The site on this target, an Imm8 family immunity protein from Gammaproteobacteria, mixes hydrophobic side chains with charges of both signs, spread over helices, strands and loops. A binder has to cover the nonpolar surface while accommodating the lysines, arginines and carboxylates around it. The binder here is a 117-residue nanobody (VHH). All structures and binding effects are computed, not measured.

Target sequence: RYITRKVRLKPEVKSYDCIDYDPIDTYKFDDPDDVDFWINFTIGPVDFDGGDNFQVRVATFSNIGRNESPRHCILIDKFSFSQVISKVSEFLSKCEGRDWEEVSIKLSEFMCWEFQDYKPYREE

Starting nanobody: QVQLQESGGGLVQAGGSLRLSCKASGIPPSNFLVTWYRQAPGKERELVALIYRSGFIETVDSVKGRFTISRDNVQNTVYLEMNNLKPEDTAVYYCNAENPYTGIEYWGQGTQVTVSS

Structure prediction before any mutation:
């Protein structure tokens, strides 16, 4: 068996959308200190077109704690789209991998991957 | 079997410090999203701080700069170091570990923190 240097895939945001607040990047909330909504990110490898959908909750701390998990949630004090994007970029920086499956599994710590529960087996 | 046990609570004067521990058995806490919550009498439970598997942390704004969450992977323990304590920090503090991929959670029984003025 020959093992060559492995190329590491790096994830990047390809697009985003939010059904409830469109367009989310310019939306003006009445109370940015009190938000709780879901946003979709399409994330795929650098230098490839397309990607998978990952959904993440964006919530101010006031909306988390009562029987609700912070799992797959971007926690902020006051809504700012630029801060949301900054936190997503921080998550992506930890999610490089040998192939897209490894990257996607790492991303799914932070975000709800559209295929989260549909991997029936993995050969090792 | 999985168990979480909090310790380190007690009575402290305002301005004092405590370090809470959440010791895990049956799981390595580095595989979980670990969160400290607190609940004062008559109030809803609120998130205080969390640490991801990756080591990223989040801390609620009201305690930022005063409380620090950290993890010791050798001792399988997550800490909440609390400094400059205020009477409004009085609560039962709970540790929660959640598998971020499956959503399965485990809770400790809580440790009382009482801050006197």
């Amino acid at each position: 068996r020959y093992i060559t240097r492995k190329v590491r895939l790096k994830p990047e945001v390809k697009s985003y959308d939010c059904i409830d607040y469109d367009p989310i990047d310019t939306y003006k909330f009445d109370d940015p200190d009190d938000v709780d909504f879901w946003i979709n990110f399409t994330i795929g490898p650098v230098d490839f077109d397309g990607g998978d959908n990952f959904q993440v909750r964006v919530a101010t701390f006031s909306n988390i704690g009562r029987n609700e998990s912070p799992r797959h949630c971007i926690l902020i004090d006051k809504f700012s789209f630029s801060q949301v994007i900054s936190k997503v970029s921080e998550f992506l920086s930890k999610c490089e991998g040998r192939d897209w499956e490894e990257v996607s599994i790492k991303l799914s710590e932070f975000m709800c991957w559209e295929f989260q529960d549909y991997k029936p087996y993995r050969e090792e | 079997q999985v168990q979480l046990q909090e310790s380190g609570g007690g009575l402290v004067q305002a301005g004092g410090s405590l370090r809470l521990s959440c010791k895990a058995s049956g799981i390595p806490p580095s595989n979980f999203l670990v969160t400290w919550y607190r609940q004062a009498p008559g109030k809803e439970r609120e998130l205080v701080a969390l640490i991801y598997r990756s080591g990223f942390i989040e801390t609620v704004d009201s305690v930022k700069g005063r409380f620090t969450i950290s993890r010791d992977n050798v001792q399988n323990t997550v800490y909440l170091e609390m400094n400059n304590l205020k009477p409004e920090d009085t609560a039962v503090y709970y540790c929660n570990a959640e598998n971020p991929y499956t959503g399965i959670e485990y809770w400790g029984q809580g440790t009382q923190v009482t801050v006197s003025s």

Residues are numbered sequentially along each chain, not by an antibody scheme. Substitutions are always in the nanobody. Each mutant is made from and compared with the reference, meaning the best design so far, which is initially the starting nanobody.

## Mutant 1: positions 35 and 56

With p.Thr35Ile and p.Phe56Arg, the interface is predicted to bind far worse. In the reference, Thr35 of CDR1 only grazes target Pro70, while Phe56 of CDR2 rests on target Glu90, Phe91, Lys94 and Phe110. The mutant has no reliable pose. Arginine may be a poor fit for a patch of aromatic rings beside a lysine, but the two substitutions cannot be judged separately.

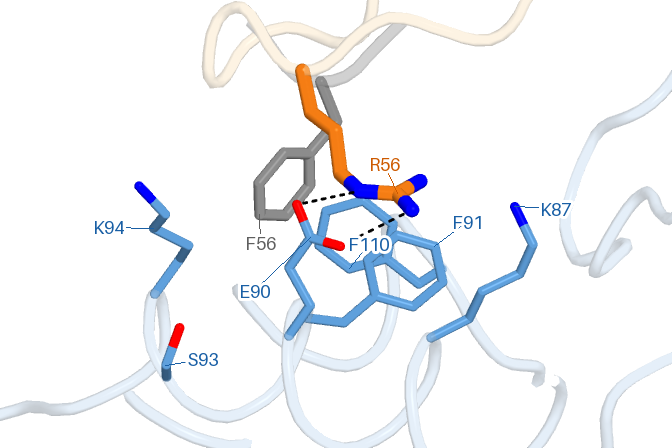
Close-up of p.Phe56Arg, with the old side chain gray, the new one orange, and target residues including Glu90, Phe91, Lys94 and Phe110 blue. The close-ups each come from a single predicted structure, whose polar contacts are dashed; some don't hold up in repeat predictions, and the text doesn't count them.

## Mutant 2: position 58

Given p.Glu58Lys, the mutant is expected to fall far short of the reference in binding. Glu58 in CDR2 forms a salt bridge with target Lys87. Reversing the charge would bring two positive groups together, which may be why the mutant cannot be placed on the target with confidence.

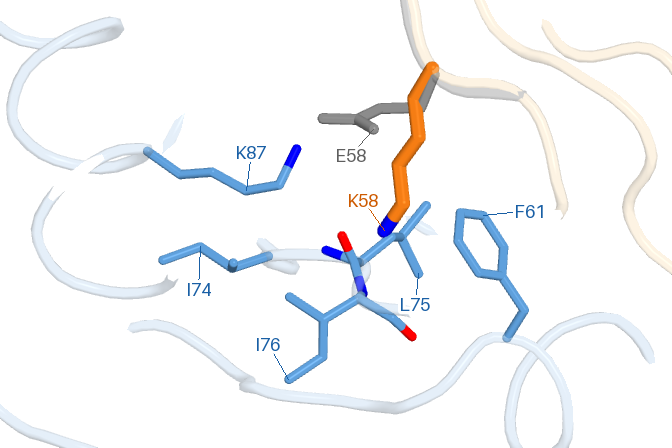
p.Glu58Lys laid onto the earlier design's pose, with target Phe61, Leu75 and Lys87.

## Mutant 3: position 101

There is reason to expect that p.Tyr101Thr makes binding much weaker. Tyr101 in CDR3 lies against target Ile105, Ser108 and Glu109, and its backbone hydrogen-bonds to target Arg71 and Gln116. No dependable pose emerges with threonine, whose short side chain presumably cannot cover the helical surface that the ring does.

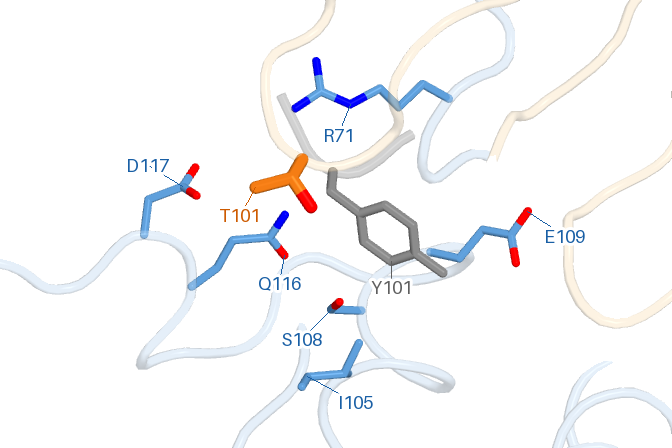
p.Tyr101Thr, with target Arg71, Ile105, Ser108, Glu109 and Gln116.

## Mutant 4: positions 99 and 102

The substitutions modeled here are p.Asn99Val and p.Thr102Ser, and they appear to impair binding severely. Both original CDR3 residues only brush target Arg71, yet the mutant's placement is uncertain. Such marginal contacts do not explain the result. A change in loop shape is possible, and either substitution could be responsible.

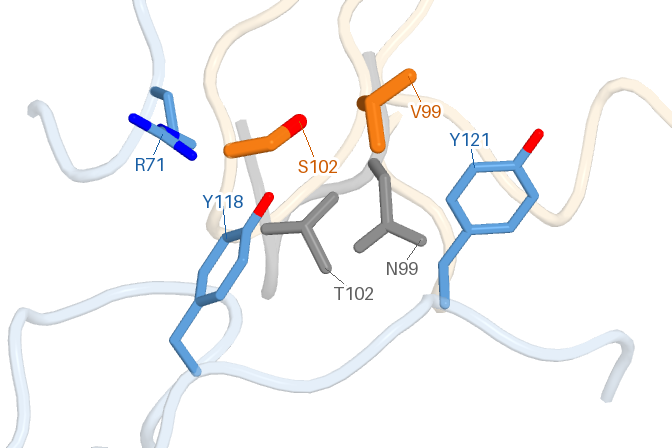
p.Asn99Val and p.Thr102Ser, with target Arg71, Tyr118 and Tyr121.

## Mutant 5: position 56

The p.Phe56Glu mutant is classed as strongly affinity-reducing in the prediction. It replaces the ring lying on target Phe91 and Phe110 with a carboxylate, and yields no trustworthy pose. Target Lys94 could in principle pair with the new charge, but lost nonpolar contact and the nearby target Glu90 probably count for more.

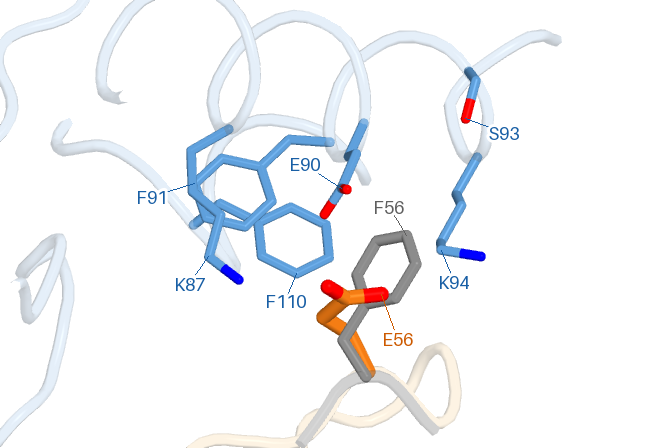
p.Phe56Glu, with target Glu90, Phe91, Lys94 and Phe110.

## Mutant 6: position 101

For p.Tyr101Ser, the modeled interface binds far worse. As with threonine, the binding geometry is left unresolved. Both small residues keep a hydroxyl, which suggests that tyrosine's value lies in its size and reach across target Ile105, Ser108 and Glu109.

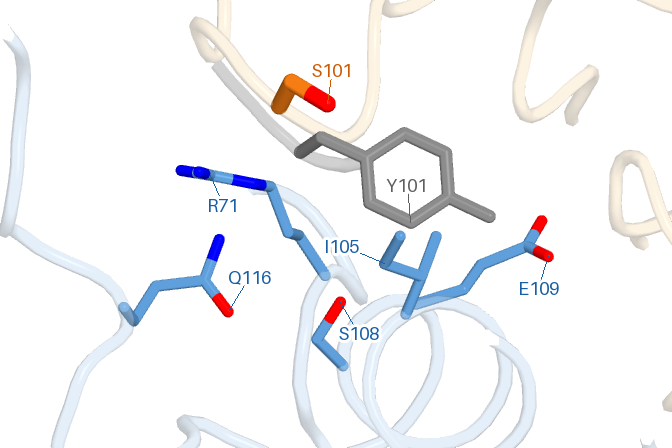
p.Tyr101Ser, with target Arg71, Ile105, Ser108 and Glu109.

## Mutant 7: position 54

With p.Ser54Asp, the nanobody is expected to bind well below the level of the reference. The backbone of Ser54 in CDR2 hydrogen-bonds to target Glu109. Aspartate would put a negative charge beside that carboxylate, and repulsion is a plausible reason why no convincing pose is found.

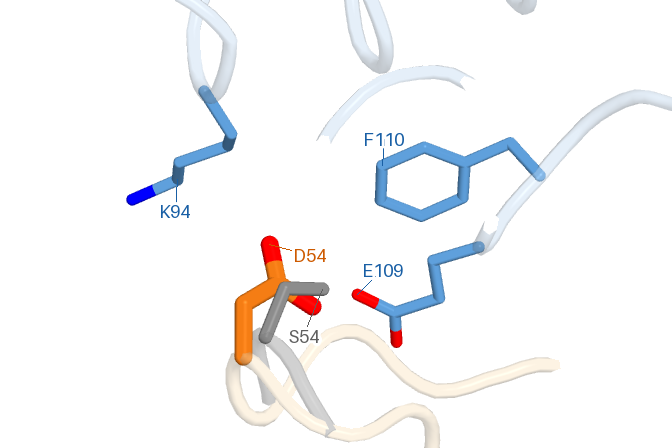
p.Ser54Asp laid onto the earlier design's pose, with target Lys94, Glu109 and Phe110.

## Mutant 8: position 99

The prediction for p.Asn99Gln is much weaker binding. Asn99 scarcely meets target Arg71, and glutamine adds just one methylene, yet the complex can no longer be modeled with confidence. Direct contacts offer no explanation. Asparagine may help shape CDR3, which would also fit the earlier mutant carrying valine here.

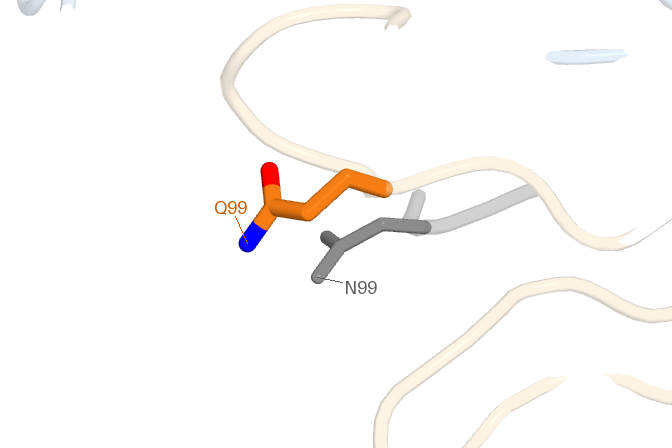
p.Asn99Gln, with no target residue close enough to be drawn.

## Mutant 9: position 59

In the model, p.Thr59Lys appears to leave binding essentially unaffected. Threonine and lysine alike make only glancing contact with target Phe61, so this CDR2 position seems to have room for a longer, charged side chain. The starting nanobody remains the reference.

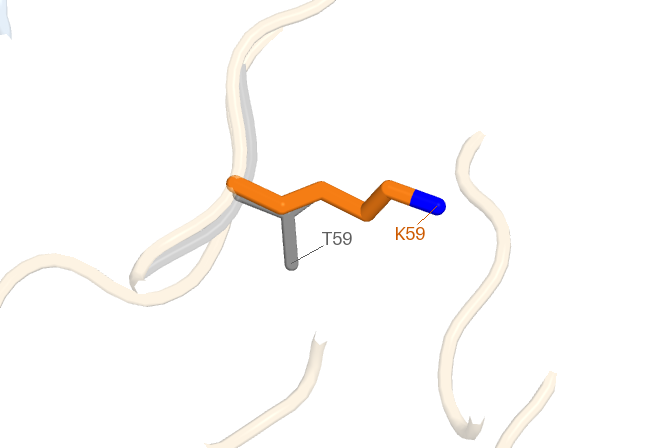
p.Thr59Lys, with no target residue near enough to be shown.

## Mutant 10: positions 52 and 53

The mutant carrying p.Tyr52Arg and p.Arg53Ala is predicted to be affinity-enhancing. Tyr52 in CDR2 packs against target Phe91, Glu109 and Phe110. Arg52 keeps the Phe110 contact and hydrogen-bonds to the backbone of target Pro70, Arg71 and Cys73, a role suited to a long side chain ending in hydrogen-bond donors. Ala53 retains both the packing and the backbone hydrogen bond that Arg53 makes with target Glu109.

Elsewhere, nanobody Ser54 gains a hydrogen bond to target Glu109, Glu98 a salt bridge to target Arg71, and Tyr101 a hydrogen bond to the backbone of target Ile105. The salt bridge from nanobody Lys64 to target Asp77 is lost, as is the Tyr101 backbone bond to Arg71. The new backbone bonds of Arg52 are a plausible source of the gain, but neither substitution is tested alone. Both are carried forward in the new reference.

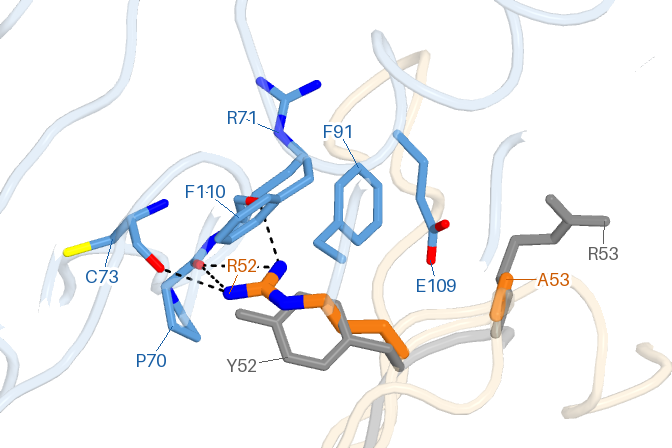
p.Tyr52Arg and p.Arg53Ala, with target Pro70, Arg71, Cys73, Glu109 and Phe110.

## Mutant 11: position 58

With p.Glu58Asp, the interface is computed to bind better. The shorter acid keeps the salt bridge to target Lys87 and now packs against target Phe61 and Leu75, where glutamate packs against Lys87 itself. Nanobody Lys64 regains its salt bridge to target Asp77, and the Pro100 backbone hydrogen-bonds to target His72. Since the charge is unchanged, a closer fit is the likely benefit. Asp58 joins the reference.

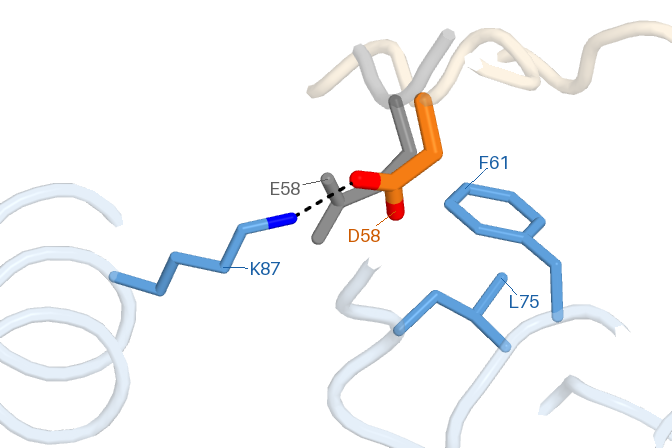
p.Glu58Asp, with target Phe61, Leu75 and Lys87.

## Mutant 12: position 58

Given p.Asp58Thr, the mutant is expected to roughly equal the reference in binding. Threonine keeps the packing on target Phe61 and Leu75 but forms no salt bridge with Lys87. The link from nanobody Lys64 to target Asp77 also goes, while nanobody Ser54 and Phe56 gain contact with target Phe110.

The Lys87 salt bridge therefore looks dispensable when a compact residue fits here, perhaps helped by the added packing. Lysine's earlier result more likely reflects its positive charge and length than the missing bridge alone. The reference keeps Asp58.

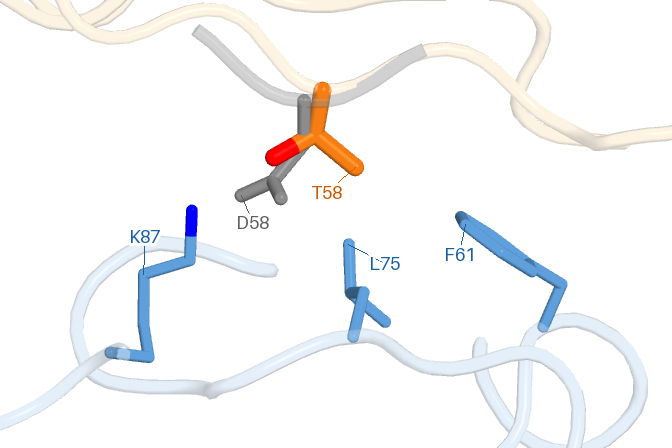
p.Asp58Thr, with target Phe61, Leu75 and Lys87.

## Mutant 13: position 56

There are grounds to expect that p.Phe56Ile makes binding stronger. In the current reference, Phe56 lies on target Lys87, Glu90 and Phe91. Isoleucine gives up Lys87, keeps the other contacts and reaches target Lys94 and Phe110. Nanobody Arg52 now also packs against target Phe91, and Ser54 against Lys94 and Phe110.

The patch apparently needs nonpolar surface but not a ring, and the smaller, branched side chain may let CDR2 settle closer. Ile56 is carried forward.

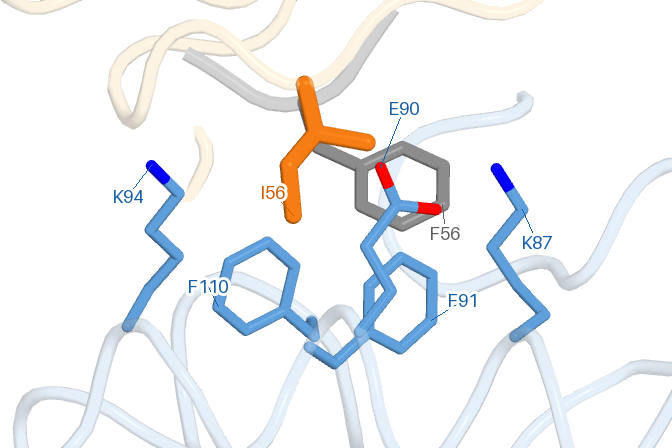
p.Phe56Ile, with target Lys87, Glu90, Phe91, Lys94 and Phe110.

## Mutant 14: position 33

When p.Leu33Asn is modeled, binding appears largely unchanged. Leu33 in CDR1 sits against target Pro70 and Arg71, whereas asparagine only skims Arg71 and Glu109. Nanobody Leu47 also loses contact with target Ile64, Leu50 with target Leu75, and the Ala53 backbone its hydrogen bond to Glu109. The contacts do not show why these losses are tolerated. The reference retains Leu33.

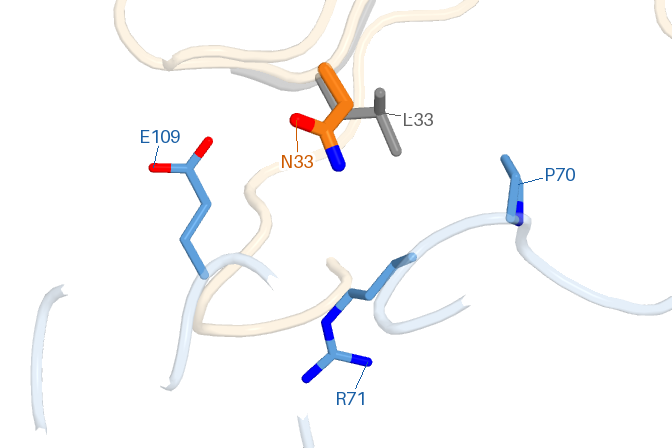
p.Leu33Asn, with target Pro70, Arg71 and Glu109.

## Mutant 15: position 31

The predicted classification of p.Asn31Arg is affinity-neutral. Asn31 in CDR1 has no persistent contact with the target, and arginine only just reaches target Tyr121 and Glu123. An opposite charge at the solvent-exposed edge probably adds little without a settled salt bridge. The reference is unchanged.

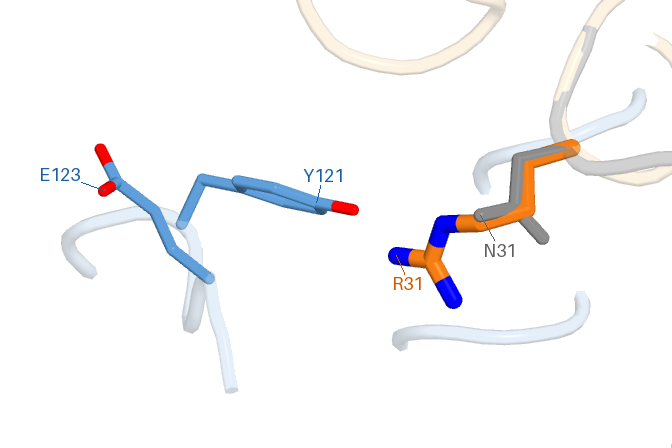
p.Asn31Arg, with target Tyr121 and Glu123.

## Mutant 16: positions 50 and 52

For p.Leu50Arg with p.Arg52Thr, the interface is predicted to bind far worse. Leu50 in CDR2 packs against target Pro70 and Leu75. Arg50 keeps the Leu75 contact and takes over hydrogen bonding to the backbone of target Pro70 and Cys73. Thr52 touches only target Phe110, without the backbone bonds or the Phe91 contact of Arg52.

Moving the arginine thus leaves the target's Arg71 backbone without this partner and gives up packing on Pro70 and Phe91. These losses may explain the drop, though the share of each substitution is unknown. Neither is kept.

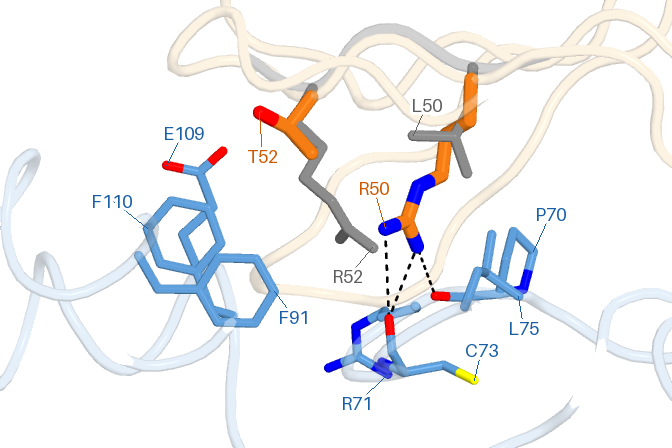
p.Leu50Arg and p.Arg52Thr, with target Pro70, Arg71, Cys73, Leu75, Phe91 and Phe110.

## Mutant 17: position 56

Given p.Ile56Thr, the mutant is expected to bind much more weakly than the reference. Threonine hydrogen-bonds to target Lys94 but loses isoleucine's packing on Glu90, Phe91, Lys94 and Phe110. Nanobody Ser54 gains contact with target Phe91, and Tyr101 packs on target Ile105 and hydrogen-bonds to its backbone. Meanwhile nanobody Leu47, Leu50 and Arg52 lose contact with target Ile64, Leu75 and Phe91, respectively.

Both side chains are beta-branched, so the difference points to hydrophobic bulk, which the new hydrogen bonds seemingly cannot replace. Ile56 stays.

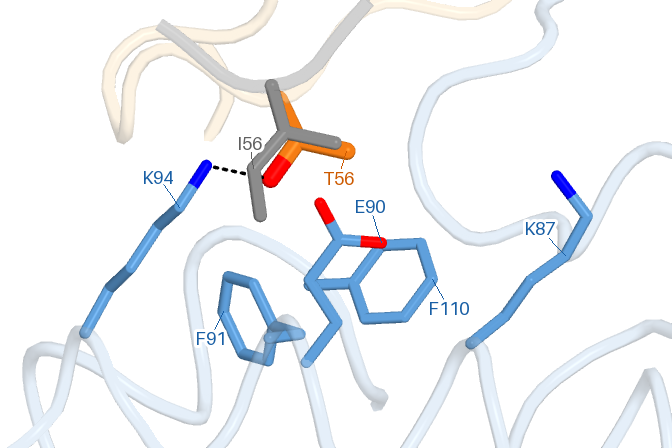
p.Ile56Thr, with target Glu90, Phe91, Lys94 and Phe110.

## The resulting design

The best design overall is mutant 13, which carries p.Tyr52Arg, p.Arg53Ala, p.Phe56Ile and p.Glu58Asp, all in CDR2. Its interface is modeled with confidence, and it is predicted to bind far better than the starting nanobody.

Final nanobody: QVQLQESGGGLVQAGGSLRLSCKASGIPPSNFLVTWYRQAPGKERELVALIRASGIIDTVDSVKGRFTISRDNVQNTVYLEMNNLKPEDTAVYYCNAENPYTGIEYWGQGTQVTVSS

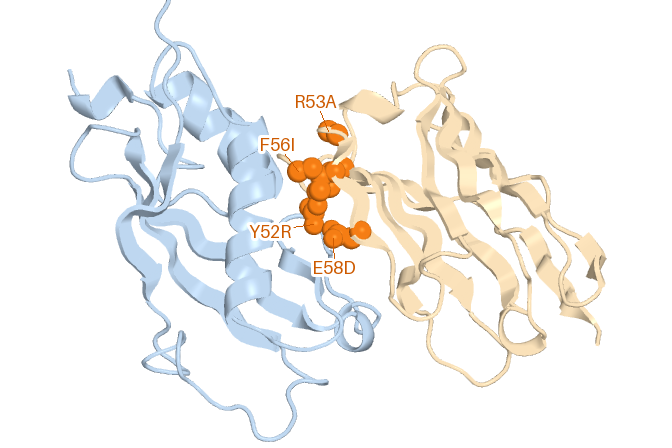
The whole final complex, with the target pale blue, the nanobody pale orange and the side chains that differ from the start as orange spheres.

## What the target wants

The predictions favor an interface led by CDR2. Nanobody position 56 needs a hydrophobic side chain against target Phe91 and Phe110, with isoleucine preferred to phenylalanine. Arg52, introduced together with Ala53, hydrogen-bonds to the backbone of target Pro70, Arg71 and Cys73. Position 58 suits a compact residue against target Phe61 and Leu75, either aspartate, which also pairs with Lys87, or threonine. Neutral Ser54 suits the space beside target Glu109.

In CDR3, the predictions favor keeping the large Tyr101 on target Ser108 and Glu109, and keeping Asn99 despite its slight contact. Nanobody Leu47, Leu50 and Val60 add nonpolar packing, while Glu98 and the Pro100 backbone engage the target loop around Arg71, although none of these is varied alone. Positions 31, 33 and 59 tolerate the substitutions tried, without predicted gain.

The models argue against polar or charged residues at 56, lysine at 58, aspartate at 54, small residues at 101, replacing Asn99, and moving the arginine from 52 to 50.